The target is the XisI protein from Bacteroidota.

Target sequence: MDKINQYQEAILSLLTDYAQFGKPGPGLETQIIADKERNHFQLLTVGWQNDSKFVYAIAFHLDIKDGKIWVYQNNTDAMIGDELMERGVDKNDIVLAFHAPSERKYTGFAVA

Starting minibinder sequence: VSYYVYLNPGEQLSPEEQDVLREFHLVRFMIKVARDDPEEVRRLEGIAEGLARRLRALREARAQ

Predicted complex (target, then binder):
């Protein structure tokens, strides 16, 4: 299997699992946004919680770039690098990009 | 499983909450790297606990 296709499947599996655990309530929708041609992936919740509060909340944003998974946003307490490894992603192909470049060496994942 | 999801219906993290959460993640990774040094692990766990409390307080303040 092509590595890029394998990583797309890993990302979508992760997002699908988290979408099923969230129950956003009336007026809100949880959406997986997946551009497999440009390798951009998000999980988000959107909608009117009530007449005065609009919600637009991104839980995850992941790109596949240069053969690696770049995690630009993780607004959860999930250990997303471990979650990706459980789905077959090589540790050295994971960049936790929501950390500043100088801090990534402490993660045990790739710096770039 | 000890995973937590901060997204609930109507919940949007403030920039400060995102910064605290980011630091919380970093400290938890540092704990994994320090695994052979029990004194350093204990120190880092204390920091992580403080960050978790701060994150909870920020979420409560935002909900008001």
């Amino acid at each position: 299997m092509d590595k890029i296709n394998q990583y797309q499947e890993a990302i979508l599996s992760l997002l699908t699992d988290y979408a099923q655990f969230g129950k956003p309530g009336p007026g809100l929708e949880t959406q997986i946004i997946a551009d497999k041609e440009r390798n951009h992936f998000q999980l988000l919740t959107v909608g009117w919680q009530n007449d005065s509060k609009f919600v637009y909340a991104i839980a995850f944003h992941l790109d596949i770039k240069d053969g690696k998974i770049w995690v630009y946003q993780n607004n959860t307490d999930a250990m997303i690098g471990d979650e990706l490894m459980e789905r077959g992603v090589d540790k050295n192909d994971i960049v936790l990009a929501f950390h500043a470049p100088s801090e990534r060496k402490y993660t045990g994942f790739a710096v770039a | 499983v000890s995973y937590y999801v901060y997204l609930n219906p109507g919940e949007q993290l403030s920039p400060e909450e995102q910064d605290v959460l980011r630091e919380f993640h970093l400290v938890r990774f540092m704990i994994k790297v320090a695994r052979d040094d029990p004194e350093e692990v204990r120190r880092l766990e204390g920091i992580a606990e403080g960050l978790a409390r701060r994150l909870r307080a920020l979420r409560e303040a935002r909900a008001q």

Every structure and effect described here comes from computer prediction, with no laboratory measurement behind it.

The first mutant changes the binder from G to Y at position 10 and R to H at position 22. G10, in a loop, grazes target V55, while R22, in the first helix, rests against target F98 and H99. The pair is predicted to be deleterious relative to the parent sequence, the best design so far. No reliable pose emerges, so the contacts cannot say why.

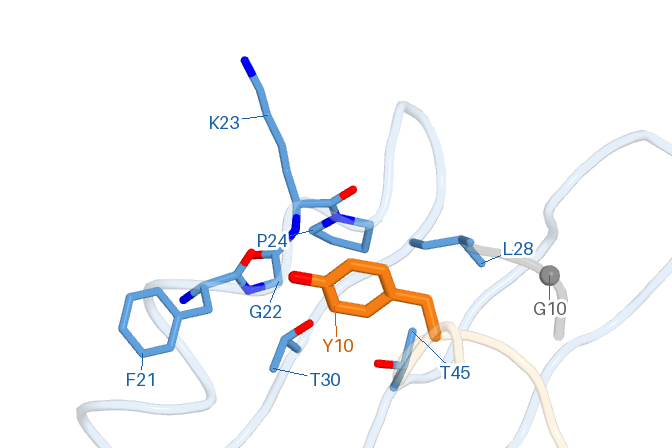
G to Y at position 10, overlaid on the earlier pose near target F21, P24 and T30, with the old side chain gray, the new one orange and target residues blue. Here and below, any dashes link polar atoms that lie close in one sampled model; the text goes by what most predictions agree on, which may be fewer bonds.

The same binder sites now take G to N at position 10 and R to Q at position 22. Predicted affinity falls, and the pose is again uncertain. Both mutants give up R22, so its long side chain may matter beside the target's rings.

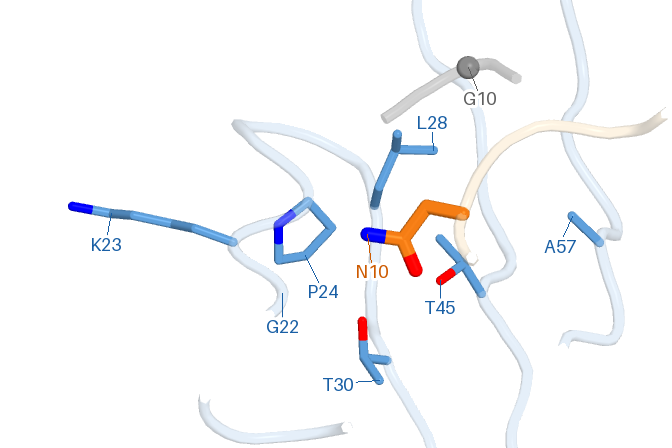
G to N at position 10, overlaid on the earlier pose near target P24, T30 and T45.

Next come P to F at position 9 and Q to E at position 12. Binder P9 has no stable partner, whereas Q12 hydrogen-bonds to the backbone of target Y56 and lies against A57. The predicted effect is neutral, and the parent stays. An unreliable pose leaves the new contacts unknown.

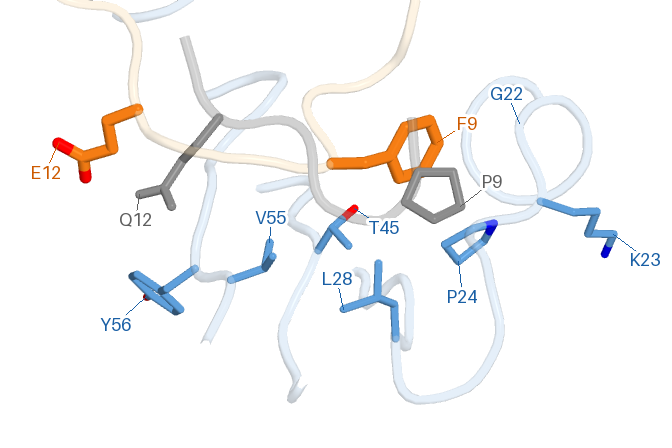
P to F at position 9 and Q to E at position 12, with target P24, V55 and Y56.

L to Q at position 13 alters a loop residue touching target N75, and R to Q at position 22 alters the partner of target F98 and H99. This mutant is predicted to bind worse. Its placement is uncertain, though losing leucine's nonpolar surface or arginine's reach could be responsible.

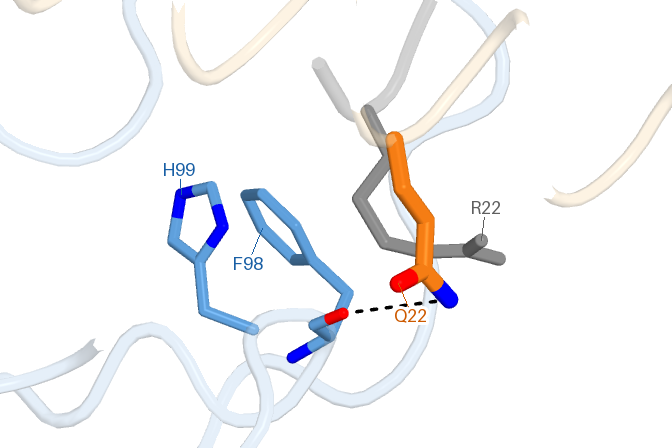
R to Q at position 22, beside target F98 and H99.

Near the binder's N-terminus, S to G at position 2 replaces a residue without steady contacts, and V to Q at position 5 replaces one that brushes target D77. Predicted binding holds level, so the parent is kept. Both positions remain peripheral. Binder Q12 loses its hydrogen bond to target Y56, which suggests that this bond is dispensable.

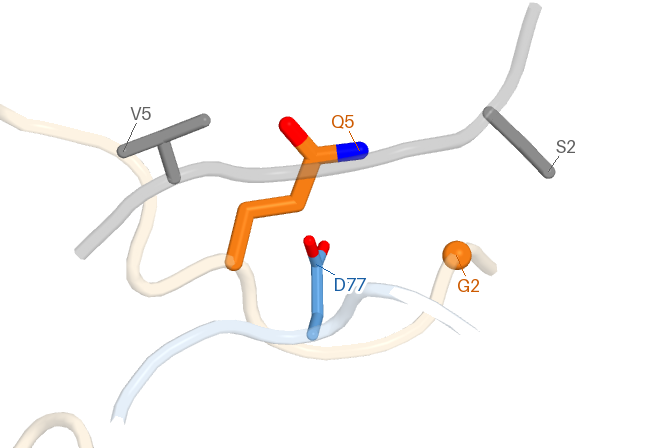
V to Q at position 5 and S to G at position 2, with target D77 and the old binder overlaid on the new pose.

Another mutant combines Y to L at position 6 with L to I at position 21. Binder Y6 leans on target D77, and helical L21 on target N75 and T76. Together they are predicted to impair binding. No dependable pose shows why, although isoleucine branches closer to the backbone than leucine and may fit less well.

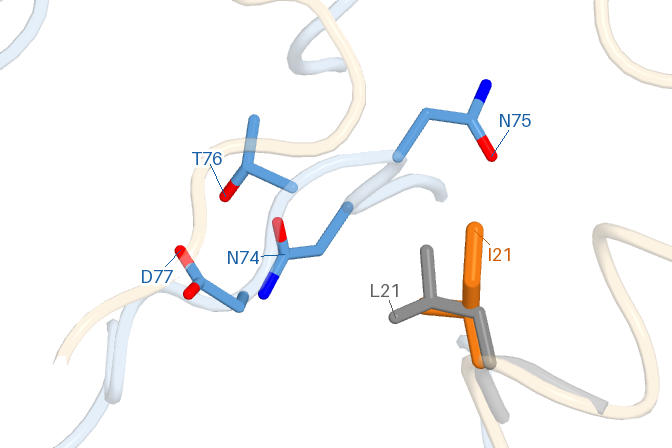
L to I at position 21, beside target N75, T76 and D77.

Y to R at position 6 revisits the neighbor of target D77, paired with M to D at position 30, which has no steady contact. The pair is predicted to be neutral and is not retained. Binder R6 touches target F21 and makes a backbone hydrogen bond with D77. Meanwhile binder Q12 loses its bond to target Y56, and binder H25 loses target N74 and F98, so gains and losses may cancel.

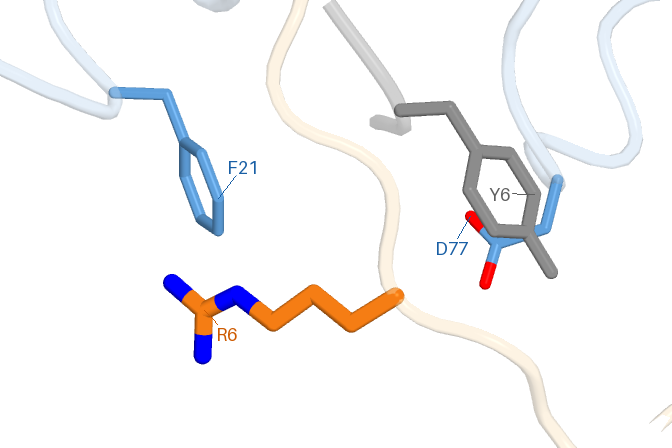
Y to R at position 6, with target F21 and D77 and the old binder overlaid on the new pose.

Y to L at position 6 returns alongside L to R at position 26, where leucine sits against target H99 and E103. The predicted effect is negative, and the binder cannot be placed reliably. Arginine might seem a natural partner for E103, but a nearby opposite charge does not guarantee a gain.

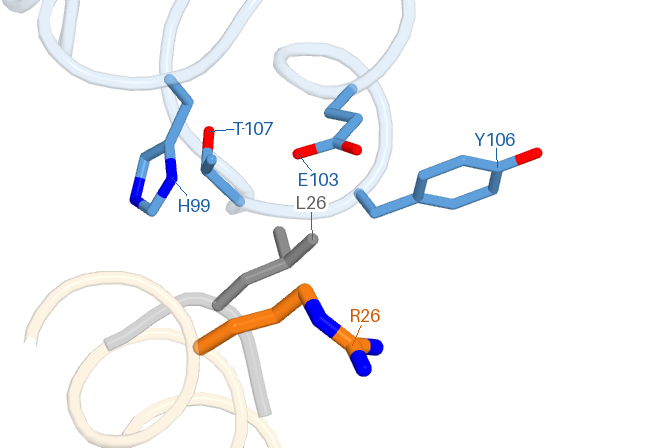
L to R at position 26, near target H99, E103 and Y106.

Q to H at position 12 and R to Y at position 28 change two hydrogen-bonding residues. Binder Q12 engages the target Y56 backbone, while R28 engages the D77 backbone and lies along M79. Predicted affinity drops. The pose is unresolved, but rings may be poor substitutes for flexible side chains reaching toward a backbone.

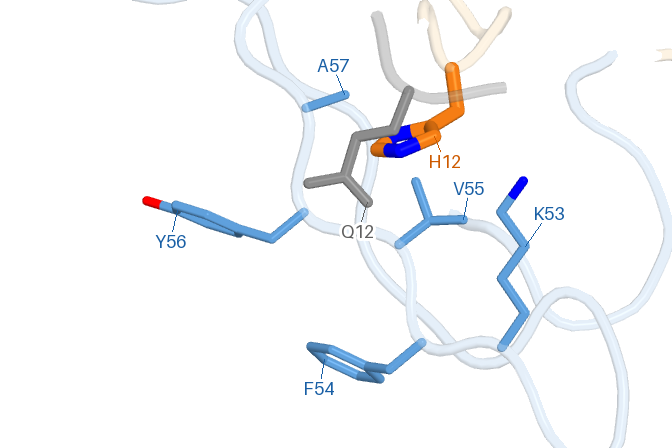
Q to H at position 12, near target V55, Y56 and A57.

P to L at position 9, a site with no stable partner, accompanies K to G at position 32, which forms a salt bridge with target D82. The mutant is predicted to be deleterious and has no trustworthy pose. Glycine cannot make that bridge and tends to destabilize helices, either of which could contribute.

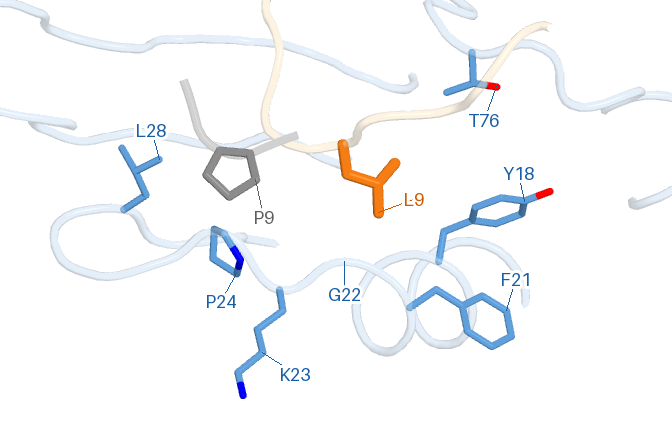
P to L at position 9, overlaid on the earlier pose near target Y18, F21 and P24.

The following mutant carries Y to A at position 3, which lacks steady contacts, and L to H at position 26, beside target H99 and E103. It is predicted to bind worse, again with uncertain placement. Both polar replacements of binder L26 accompany a decline, hinting that a nonpolar side chain suits it.

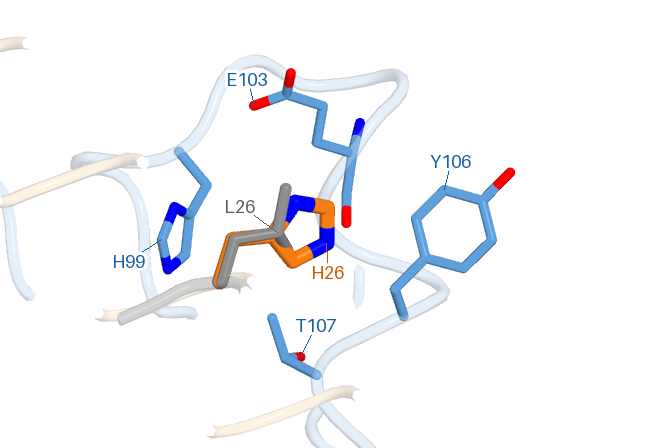
L to H at position 26, overlaid on the earlier pose near target H99 and E103.

Y to F at position 4 removes the hydroxyl from a ring touching target D77, while P to K at position 9 changes a residue without a steady partner. Predicted affinity is essentially unchanged, and the parent stands. Binder F4 contacts target T76 and D77, with a backbone hydrogen bond to D77, and K9 only skims target L28. The hydroxyl seems unnecessary.

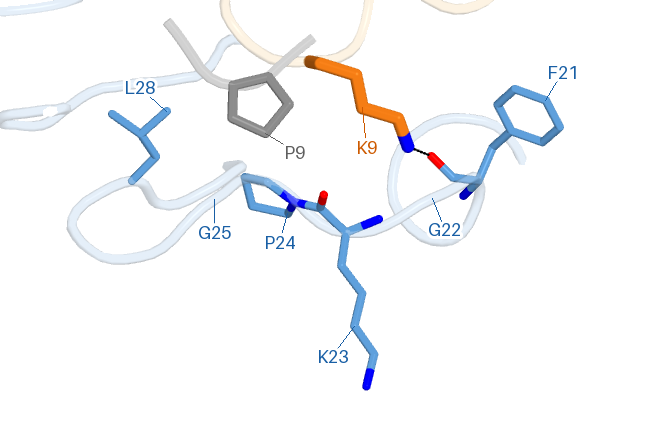
P to K at position 9, near target F21, P24 and L28.

Now consider G to H at position 10 with H to M at position 25. Binder G10 grazes target V55. Binder H25 hydrogen-bonds to target N74 and the T76 backbone, and touches D77 and F98. The combination is predicted to improve binding and becomes the parent sequence.

The new H10 lies against target P24, T30 and T45, hydrogen-bonding to both threonines and the F21 backbone. M25 gives up the old hydrogen bonds and rests on target D77 and M79. Binder P9 also gains target F21, and E11 makes a backbone hydrogen bond with target N75. Histidine can both donate and accept hydrogen bonds, so it plausibly anchors the loop, though methionine may share the credit.

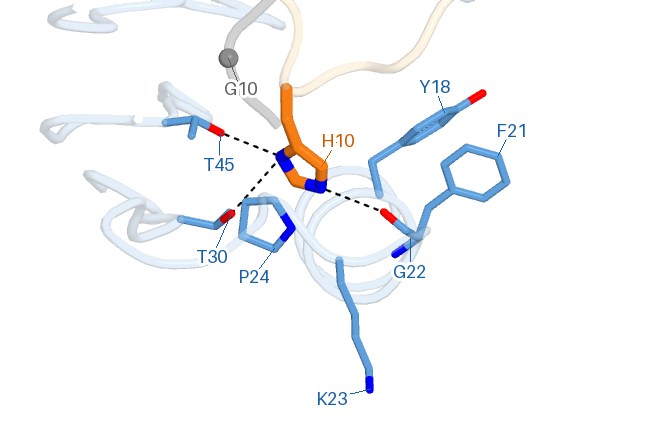
G to H at position 10, with target F21, P24, T30 and T45 and the old binder overlaid on the new pose.

On this parent, Y to V at position 6 shortens a residue now touching target F21, and L to E at position 21 puts a charge where leucine meets target N75 and T76. Predicted affinity falls. The binder adopts a different pose in which neither new residue has a steady contact, perhaps because glutamate is costly to bury.

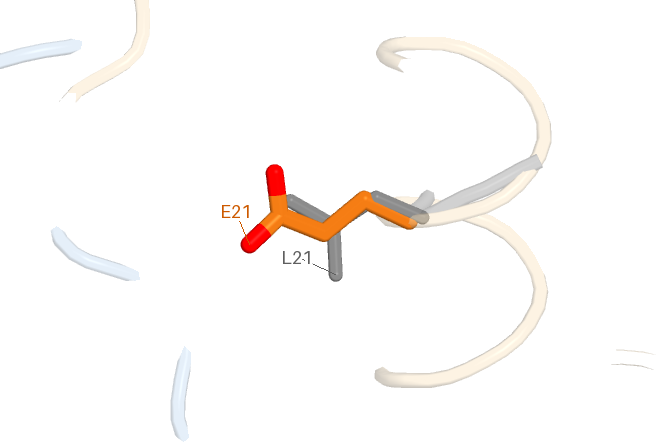
L to E at position 21, with the old binder overlaid on the new pose and no target residue near enough to draw.

N to G at position 8 changes a loop residue with no stable partner, and F to Y at position 29 changes a ring nestled among target M79, L96, T107 and F109. The predicted effect is strongly positive, and both mutations are carried forward.

Binder Y29 keeps those neighbors and adds hydrogen bonds to the backbone of target I80 and G81. G8 only brushes target N75 and T76, but binder L7 gains a backbone-to-backbone hydrogen bond with target D77. Glycine's flexibility may let the loop settle there, although its contribution cannot be separated from tyrosine's.

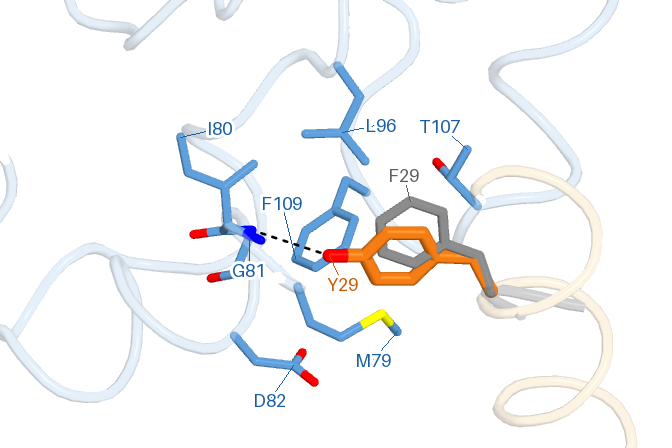
F to Y at position 29, among target M79, I80, G81, L96, T107 and F109.

H to I at position 10 replaces the hydrogen-bonding partner of target F21, T30 and T45, while L to A at position 13 trims the contact with target N75. The mutant is predicted to bind far worse. The pose shifts: binder I10 meets target Q49, A13 has no steady partner, and L7 loses target T76 and D77. Isoleucine's side chain cannot hydrogen-bond, which supports an anchoring role for histidine, though the smaller A13 may also matter.

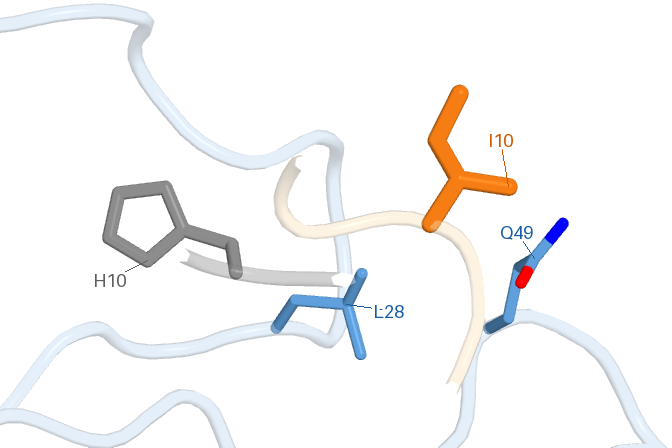
H to I at position 10, with target L28 and Q49 and the old binder overlaid on the new pose.

Next are L to I at position 7 and Y to E at position 29. Binder L7 touches target T76 and D77 and pairs with the D77 backbone. Y29 sits among target M79, L96, T107 and F109, bonded to I80 and G81. The pair is predicted to be beneficial and forms the new parent sequence.

Binder I7 retains T76 and the backbone pairing. E29 still touches M79, L96 and T107 but loses F109 and the hydrogen bonds, and binder R22 loses target H99. These contacts do not explain the gain, but they show that the modelled interface can do without a ring at position 29.

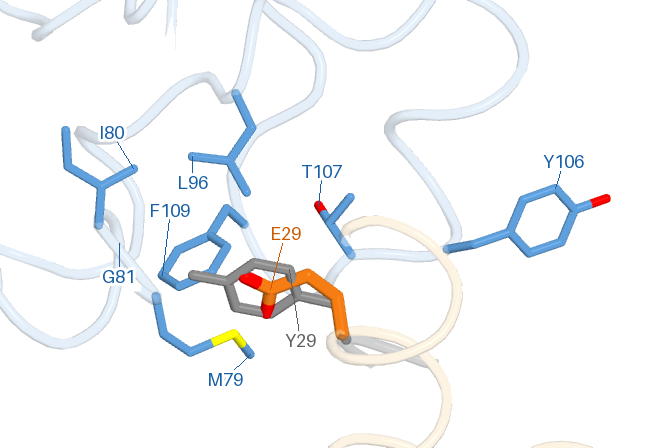
Y to E at position 29, near target M79, L96, T107 and F109.

P to F at position 9 enlarges a residue now resting on target Y18, and L to P at position 13 alters the neighbor of target N75. This is predicted to impair binding. Binder F9 reaches target Y18, A59 and T76 and makes a backbone hydrogen bond with T45. P13 keeps N75, and binder R22 regains target H99. However, binder I7 loses target T76 and D77, and H10 loses its bond to target F21. The added contacts seem to come at the expense of the loop's anchors.

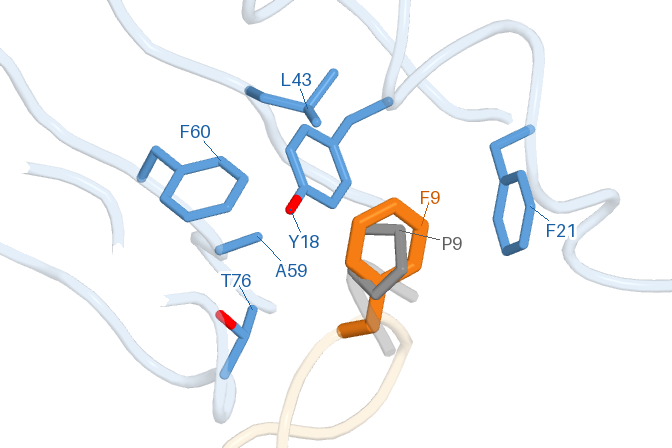
P to F at position 9, near target Y18, A59 and T76.

Y to L at position 6, now only lightly touching target F21 and D77, is joined by L to W at position 21, against target N75 and T76. Predicted affinity falls sharply. Binder W21 hydrogen-bonds to the target N74 and T76 backbone and touches T76 and D77, while L6 grazes D77. Binder I7 gains target N75 but loses its D77 pairing, P9 loses target Y18, and H10 loses its F21 bond. The bulky ring may crowd the loop out of place.

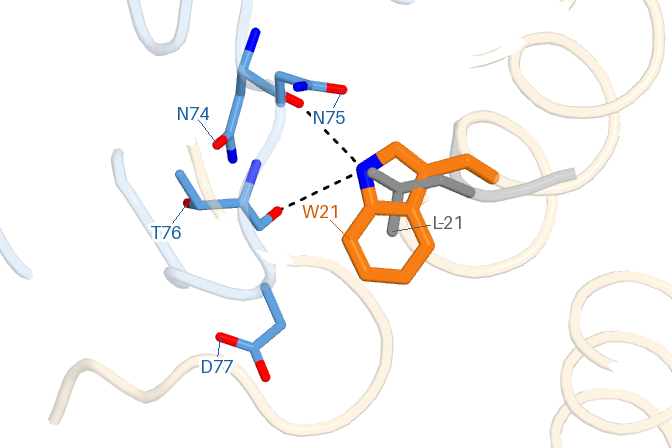
L to W at position 21, beside target N74, N75, T76 and D77.

The best design carries L to I at position 7, N to G at position 8, G to H at position 10, H to M at position 25 and F to E at position 29, by way of Y. It is predicted to bind far better than the starting design, with a confidently modelled interface.

Final sequence: VSYYVYIGPHEQLSPEEQDVLREFMLVREMIKVARDDPEEVRRLEGIAEGLARRLRALREARAQ

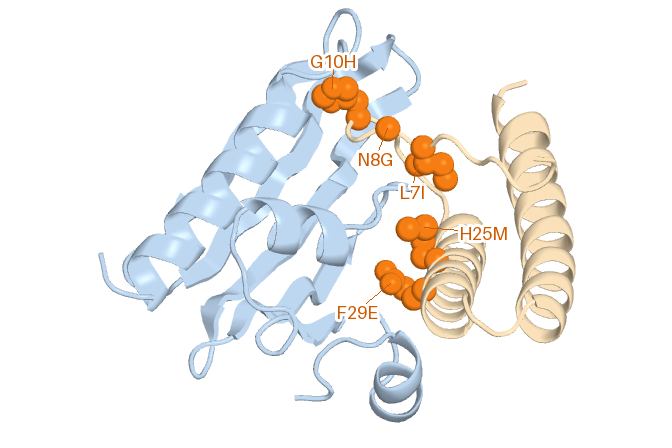
The final complex, with the target pale blue, the binder pale orange and side chains that differ from the start as orange spheres.

For this target, the predictions favor a loop and a helix that both grip the stretch from N75 to M79. In the binder's loop, they favor histidine at position 10 to hydrogen-bond with target F21, T30 and T45, and an aliphatic residue at position 7 whose backbone pairs with target D77. Glycine at position 8, proline at position 9 and leucine at position 13 accompany this arrangement.

Along the binder's helix, they favor leucine at position 21 against target N75 and T76, methionine at position 25 against D77 and M79, and leucine at position 26 against H99 and E103. Long basic side chains suit position 22 beside target F98, position 28 at the D77 backbone and position 32 opposite D82. Position 29 should reach target M79, L96 and T107, but need not be aromatic.

Because the mutations come in pairs, each preference is an inference. The predictions argue against a nonpolar residue at binder position 10, charge or extra bulk at position 21, polar replacements at position 26, and any new contact that displaces the loop from target F21 and D77.